# A minibinder against the strand face of a DUF995 protein

An arginine stood out at the binding site of this target, a bacterial DUF995 domain-containing protein. It lay on a strand, offering a charged tip and a long aliphatic stem on a surface shared with isoleucines and a phenylalanine.

Target sequence: MRAAVLLALWPALAAAETPMTGAEFQAHVGRNTFSYGYSTGTRSIADYGADQTVLWAFQGDRCVTGRWYADGKEICFANKDGTLSACWHFFLKDNRLRGLATRLGSGGPDGMEIFEISHTDQPLVCAGPDAGV

Starting minibinder, 89 residues: MEIEDFDAEKVIEKVAEDYPEVDIEDIGLAGEGYESDYSFVYEFEKEDDEGEVLLELILVVDKDDPNYVDVIITDYEKRRTFMVTYELN

Here is the predicted structure of the unmutated complex.
């Protein structure tokens, strides 16, 4: 009965390097608004709502609505029409989100990263009459 | 651009000029700024007499493109957050 020793060591070591699950991601983002930076120099704000809904704005763009979902070890974001925006492996570093892109819907540089700048419980309010339309 | 070369006061004044409803009176730096792998980040806050935050401005400068600053504005009285970008030069 020596196989149990290997299994006991394995889960503890792997947990530090494993991407966040959907449940862990949900617990971290809650129903808050997160501001993100990207390794490309772009910024975004994402307002997480009920039932995995998201209202988000990229720098210079109007707000869009969509949802996030877990797909295995990936956390994916899709627009309201179902078009994939991106999928990520997310991690916590110094209690802030950091992610590595695994899929990009419209293409983009390999190795794209996302990182949390800040968060607040205040909602994203988009300029103009058609927030998320 | 070094953190010390960044003129945050000028940026905050520009926000107030562009968004008069954002009341920057008595706003101040909330702790130290920080540096991530990609950005310099500065947080400014304004509080009421009871210590509750009324306004937060987070200024973000990309290390690879330091001629621009993104300002994440959270107005707790109006219950809104939004972002604006300014050229520093």
């Amino acid at each position: 009965m020596r196989a149990a020793v290997l299994l006991a060591l394995w889960p503890a070591l792997a947990a530090a390097e494993t991407p966040m699950t959907g449940a862990e991601f949900q617990a971290h983002v809650g129903r808050n608004t997160f501001s993100y930076g990207y390794s490309t120099g772009t910024r975004s704000i994402a307002d997480y709502g009920a039932d995995q809904t998201v209202l988000w704005a990229f720098q210079g763009d109007r707000c869009v609505t969509g949802r996030w979902y877990a797909d295995g070890k990936e956390i994916c974001f899709a627009n309201k029409d179902g078009t994939l925006s991106a999928c990520w492996h997310f991690f916590l570093k110094d209690n802030r989100l950091r992610g590595l892109a695994t899929r990009l819907g419209s293409g983009g540089p390999d190795g794209m990263e996302i990182f949390e700048i800040s968060h607040t419980d205040q909602p994203l309010v988009c300029a103009g009459p058609d927030a998320g339309v | 651009m070094e953190i010390e070369d960044f003129d945050a006061e000028k940026v905050i004044e520009k926000v107030a000029e562009d968004y008069p409803e954002v009341d920057i009176e008595d706003i101040g730096l909330a702790g130290e700024g920080y540096e991530s792998d990609y950005s310099f980040v500065y947080e400014f806050e304004k509080e009421d007499d009871e210590g509750e935050v009324l306004l937060e401005l987070i200024l973000v400068v990309d290390k690879d493109d330091p001629n621009y600053v993104d300002v994440i504005i959270t107005d707790y009285e109006k219950r809104r957050t939004f972002m604006v970008t300014y050229e520093l030069n």

That arginine, target Arg43, began in a salt bridge with binder Asp70 and against binder Val60 and Met83. Binder Tyr38 met target Phe115, while the backbone of binder Thr81 paired with target Pro123 and Val125.

Each trial applied one or more swaps to the best binder so far, called the reference. All structures and changes in binding described here were computed, not measured.

## Strand 1 and the loop after strand 4

Trial 1. With p.Ser36Asn in place, predicted binding was stronger than for the starting design. On binder strand 1, serine had only grazed target Phe115, whereas asparagine lay against it. The longer side chain probably helped by bringing its flat amide within reach of the ring. This design became the reference.

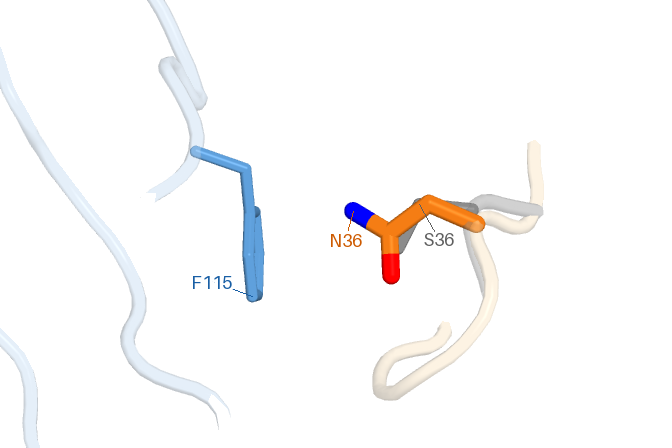
The p.Ser36Asn swap beside target Phe115, with the old side chain gray, the new one orange and target residues blue. Here and below, any dashes link polar atoms that lie close in one sampled model; the text follows the consensus of the predictions, so the two can differ.

Trial 2. In our computational screen, p.Tyr76Lys was predicted to leave binding about unchanged. This binder loop residue gave up its hydrogen bond to target Thr120 but still leaned on target Gln122. The bond was apparently worth little, perhaps because water could replace it. The reference kept its tyrosine.

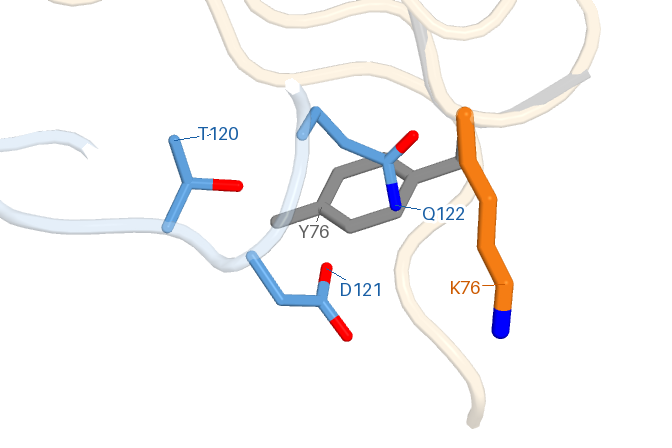
The p.Tyr76Lys swap with target Thr120, Asp121 and Gln122.

## Across strands 3, 4 and 5

Trial 3. Given p.Ile58Met + p.Asp62Ile, the binder was expected to bind far worse. On strand 3, Met58 settled against target Ser118, and Ile62 against target Arg43, Phe115 and Ile117, where the old residues had made only glancing contacts. However, binder Tyr34 lost its hydrogen bond to the target Ile117 backbone, and binder Asn36 and Tyr38 left target Phe115 and Ser39, respectively. The new packing seemed to come at the expense of the old, and neither swap was kept.

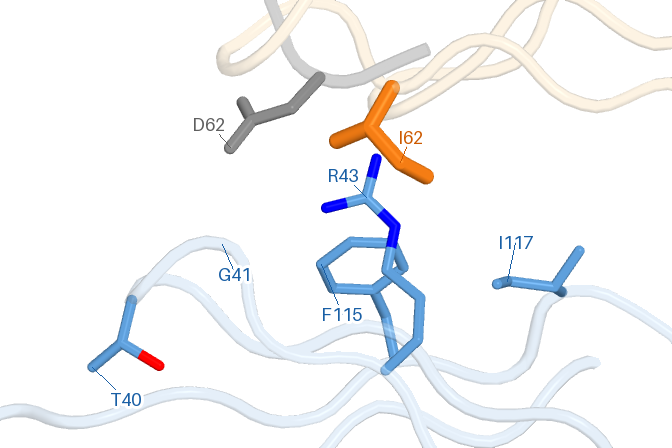
The p.Asp62Ile swap with target Arg43, Phe115 and Ile117.

Trial 4. With p.Thr74Val + p.Phe82Leu, modelled binding was about the same as for the reference. Val74 on strand 4 covered target Thr120 and Gln122 as the similarly shaped threonine had, suggesting that the hydroxyl was dispensable. Position 82 on strand 5 remained marginal, and binder Val41 replaced binder Ile72 against target Ile117. The reference stood.

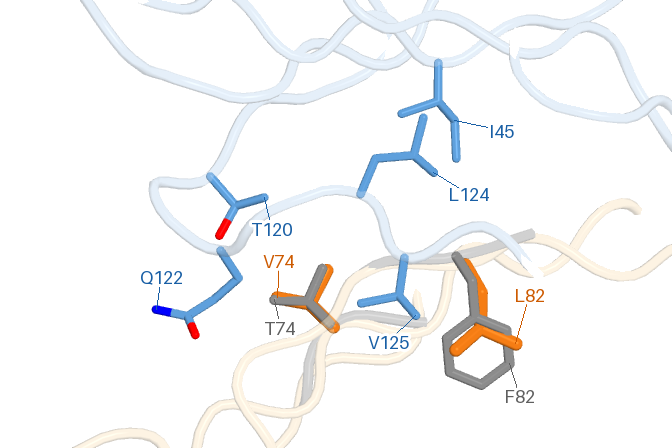
The p.Thr74Val + p.Phe82Leu swaps with target Ile45, Thr120, Gln122 and Val125.

Trial 5. The screen predicted that p.Val60Phe + p.Arg80Ala would weaken binding greatly. Binder Val60 had rested on target Arg43 and Ile117, and binder Arg80 on target Val125. The variant could not be placed reliably on the target, leaving no new contacts to interpret. A ring might have crowded position 60, or alanine might have been too short at 80. Both swaps were dropped.

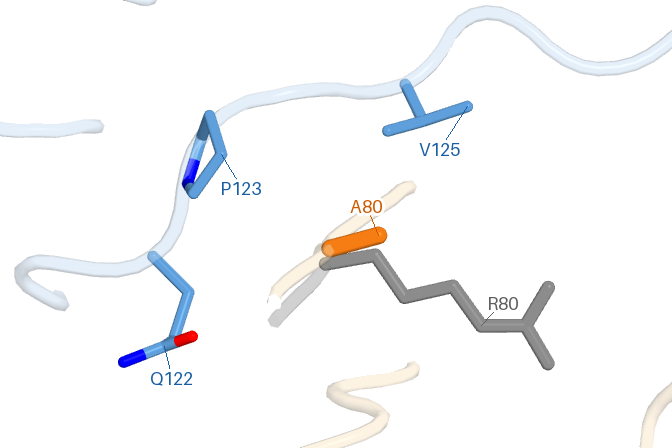
The p.Arg80Ala swap with target Gln122, Pro123 and Val125.

Trial 6. Given p.Asp62Ile alone, the binder was expected to bind far worse, so this swap needed no help from Met58 to do harm. Isoleucine pressed on target Arg43, which aspartate had only brushed, and binder Val60 lost that contact. Binder Tyr34 and Asn36 again lost their holds on target Ile117 and Phe115, although binder Asp65 gained a salt bridge to Arg43. Removing a negative charge near the arginine plausibly unsettled the region. Asp62 stayed.

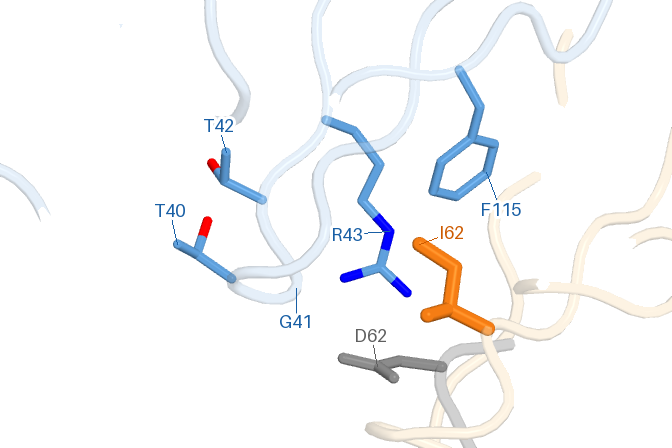
The p.Asp62Ile swap with target Thr40, Gly41, Arg43 and Phe115.

## Strand 2 and the contacts with the target's loop

Trial 7. With p.Ser39Val + p.Phe82Val in place, predicted binding was stronger. Binder position 39, on strand 2, traded a hydrogen bond to target Arg43 for nonpolar contact with target Phe115. Val82 nestled against target Val125, which phenylalanine had hardly met. Among other shifts, binder Asp62 formed a salt bridge with Arg43, binder Val60 left that arginine, and binder Val41 took over from Ile72 on target Ile117. Either valine could have supplied the gain, and both entered the reference.

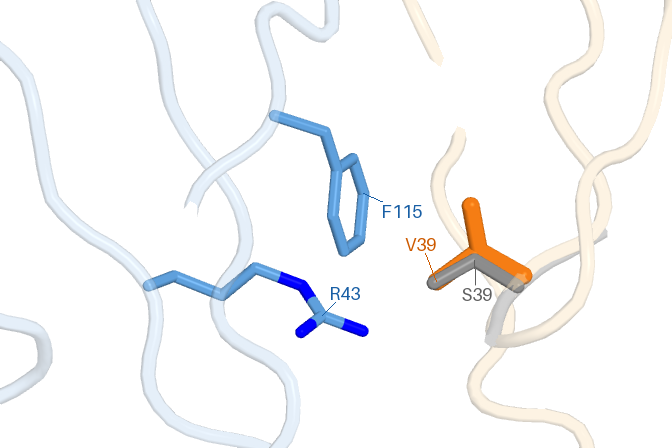
The p.Ser39Val swap with target Arg43 and Phe115.

Trial 8. In the screen, p.Tyr76Phe was predicted to make little difference to binding. Binder Tyr76 had already lost its hydrogen bond to target Thr120 in the new reference, and either ring could lie on target Gln122. The hydroxyl appeared to have little left to do, and the swap was not adopted.

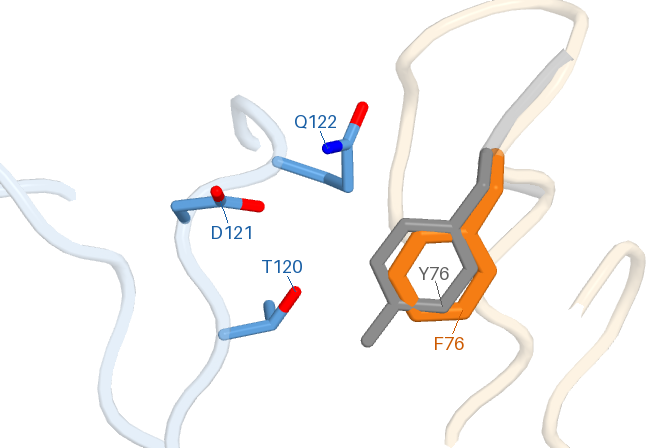
The p.Tyr76Phe swap with target Thr120, Asp121 and Gln122.

Trial 9. A binder given p.Val39Asp + p.Tyr76Leu was expected to bind worse. Leu76 preserved the contact with target Gln122. Asp39 abandoned target Phe115 for a salt bridge with target Arg43, while binder Asp62 lost its own bridge. The acids may have competed for the arginine, sacrificing nonpolar contact for no net benefit, though the leucine could not be excluded as a cause. The pair was discarded.

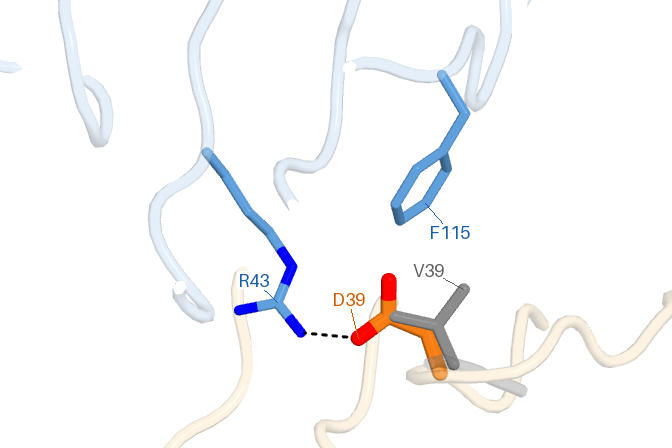
The p.Val39Asp swap with target Arg43 and Phe115.

## Around target Ile117 and Phe115

Trial 10. With p.Val60Leu, computed binding was far weaker than for the reference. Both side chains touched target Ile117 from binder strand 3, so the contacts did not explain the drop. Limited room was one possibility, consistent with the earlier variant carrying Phe60. Valine remained.

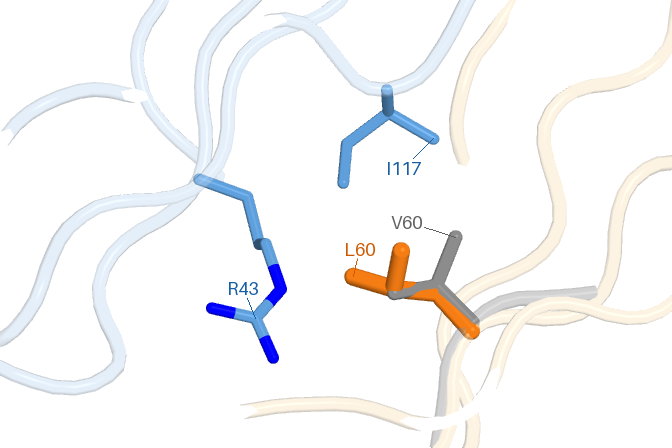
The p.Val60Leu swap with target Arg43 and Ile117.

Trial 11. Our screen predicted that p.Asn36Tyr + p.Tyr76Ser would weaken binding. Tyr36 retained target Phe115, reached target Arg96 and Glu116, and hydrogen bonded to the latter's backbone. Yet binder Tyr34 lost its contacts with target Arg96 and the Ile117 backbone, binder Asp62 lost its salt bridge, and Ser76 scarcely reached target Gln122. The large ring may have displaced a neighbour, or the serine may have been too short. Neither was kept.

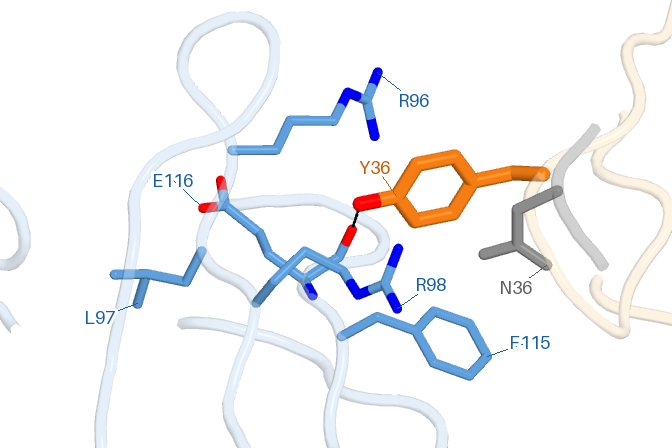
The p.Asn36Tyr swap with target Arg96, Phe115 and Glu116.

## Along strand 5

Trial 12. Given p.Val39Ile + p.Thr81Ser, the binder was expected to bind less well. Ile39 extended from target Phe115 to Ile117, but binder Val41 lost its place on that isoleucine. Ser81 maintained the backbone pairing and hydrogen bonded to the backbone of target Gln122 and Pro123, while losing threonine's packing against target Thr120. Either crowding on strand 2 or the missing methyl group could have been responsible. The reference was retained.

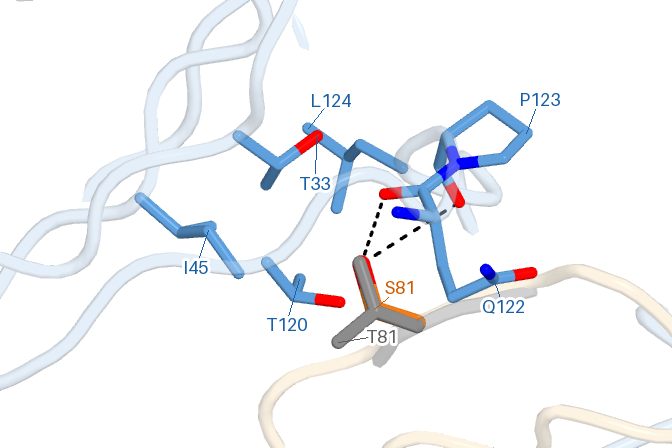
The p.Thr81Ser swap with target Thr120, Gln122, Pro123 and Leu124.

Trial 13. With p.Arg80His in place, predicted binding roughly matched the reference. Histidine lay on target Val125 as arginine had, although binder Met83 slipped off target Ser44. Position 80 seemed to supply a surface for the valine, with no need for arginine's charge. The swap was not carried forward.

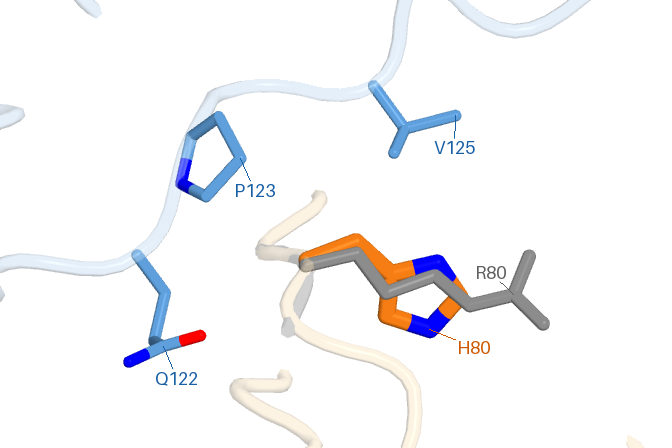
The p.Arg80His swap with target Gln122, Pro123 and Val125.

Trial 14. In the screen, p.Val82Glu + p.Val84Ile was predicted to leave binding much as it was. Glu82 only skimmed target Ile45 and Val125, and binder position 84 had no lasting contact before or after. Snug packing at position 82 therefore looked optional. The reference did not change.

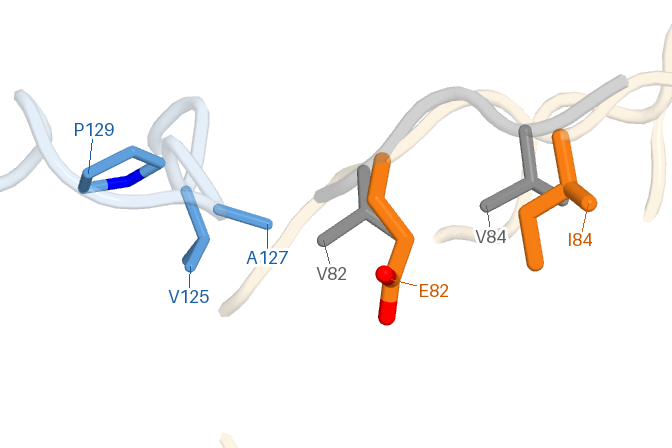
The p.Val82Glu + p.Val84Ile swaps with target Val125, Ala127 and Pro129.

## Strand 4 and the surroundings of target Arg43

Trial 15. A binder carrying p.Asp62Tyr + p.Thr74Arg was expected to bind far worse. Tyr62 exchanged the salt bridge with target Arg43 for packing on target Gly41 and Phe115 and hydrogen bonds to the backbone of target Tyr38 and Thr42. Arg74 left target Gln122 and bonded to target Ser35 and Ser118. Binder Asp70 and Thr81 lost contacts with target Gln59 and Thr120, respectively. The result echoed the earlier replacements of Asp62, though the bulky arginine may have contributed. Both swaps were rejected.

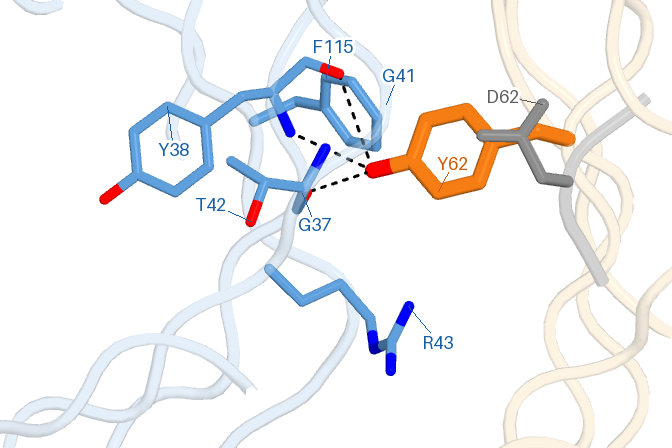
The p.Asp62Tyr swap with target Tyr38, Gly41, Thr42, Arg43 and Phe115.

Trial 16. With p.Ile72Leu, modelled binding was weaker. Leucine stayed on target Ser35 and also reached target Ile45, while binder Met83 lost target Ser44. That loss had been tolerated in trial 13, so the contacts offered no clear explanation. Isoleucine branches next to the backbone and generally suits strands better, which may have mattered on strand 4. Ile72 stayed.

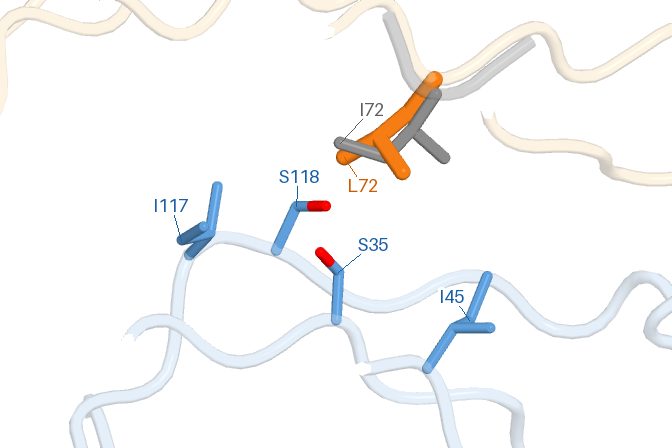
The p.Ile72Leu swap with target Ser35, Ile45, Ile117 and Ser118.

Trial 17. The screen predicted that p.Tyr38Ile + p.Asp70Glu would leave binding about level. In the binder loop, Ile38 still covered target Ser39 and Phe115 but lacked tyrosine's hydrogen bond to target Glu113. Glu70 preserved the salt bridge to target Arg43 without the bond to target Gln59. Packing and charge pairing seemed to count for more than those hydrogen bonds. The reference stood.

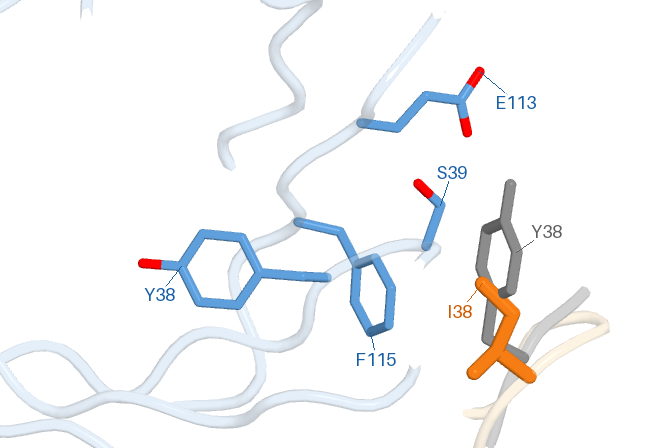
The p.Tyr38Ile swap with target Ser39, Glu113 and Phe115.

Trial 18. Given p.Tyr38Asp + p.Val39Phe, the binder was expected to bind much worse. Asp38 made only faint contact with target Ser39 and Phe115, and Phe39 lay against target Gly37, Gly41 and Arg43 instead of Phe115. Binder Asp70 and Thr85 also lost hydrogen bonds to target Gln59. Both swaps took nonpolar cover from the target's phenylalanine, a plausible cause of the decline, and neither was kept.

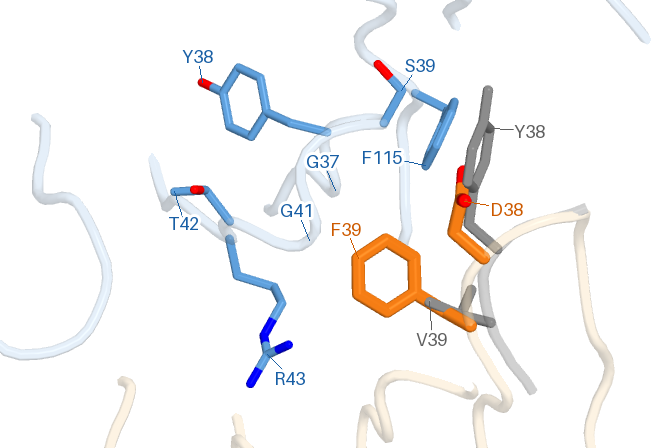
The p.Tyr38Asp + p.Val39Phe swaps with target Gly37, Ser39, Gly41, Arg43 and Phe115.

Trial 19. With p.Val60Ser + p.Thr74Val in place, predicted binding was stronger than for the reference. Ser60 remained against target Ile117 and added a hydrogen bond to target Arg43, while Val74 kept threonine's contacts with target Thr120 and Gln122. A small polar group plausibly suited a spot where variants with larger nonpolar ones had fared poorly. Val74 had also appeared in the neutral trial 4, which pointed toward the serine, but neither swap was tested alone. Both were carried forward.

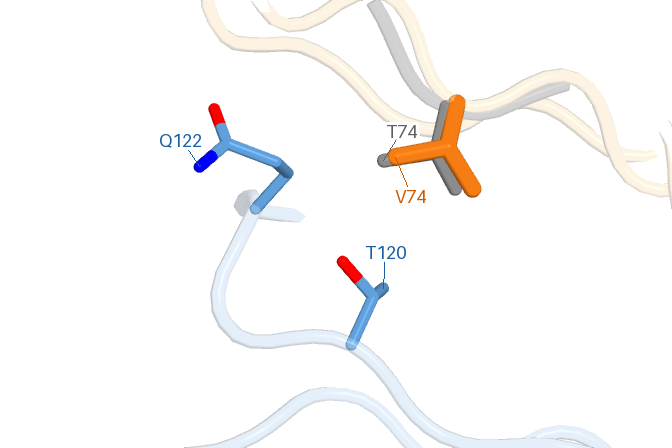
The p.Thr74Val swap with target Thr120 and Gln122.

## The whole interface

The best design combined p.Ser36Asn + p.Ser39Val + p.Val60Ser + p.Thr74Val + p.Phe82Val. It was predicted to bind far better than the start, and its interface was modelled with confidence.

Final sequence: MEIEDFDAEKVIEKVAEDYPEVDIEDIGLAGEGYENDYVFVYEFEKEDDEGEVLLELILSVDKDDPNYVDVIIVDYEKRRTVMVTYELN

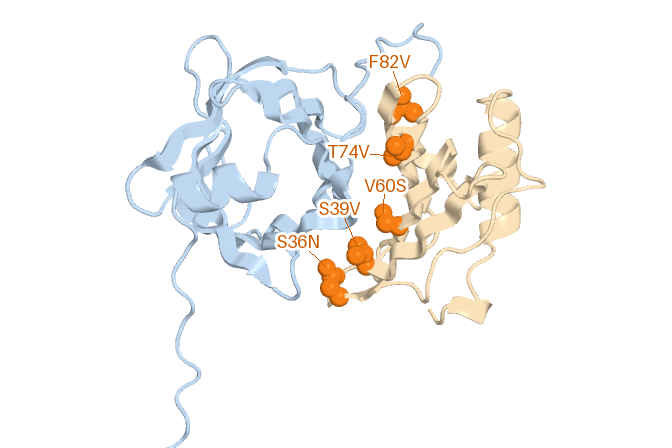
The final complex, with the target pale blue, the binder pale orange and side chains that differ from the start as orange spheres.

Around target Arg43, the predictions favored an acid at binder position 70, a small residue such as serine at 60, and aspartate at 62, even though Asp62 was not among the final design's steady contacts. Over target Phe115, they favored asparagine at binder position 36, a sizeable nonpolar or aromatic residue at 38, and compact valine at 39. Binder Val41 on target Ile117 and Met83 on target Arg43 and Ile45 added packing, but were never varied.

On strands 4 and 5, the predictions favored isoleucine at binder position 72, valine or threonine at 74, and threonine at 81, where the backbones paired. Positions 76, 80 and 82 tolerated more variety. The changes to avoid were extra bulk at 60, a nonpolar or aromatic residue at 62, and swaps that uncovered target Phe115 or won new contacts by displacing those of a neighbour.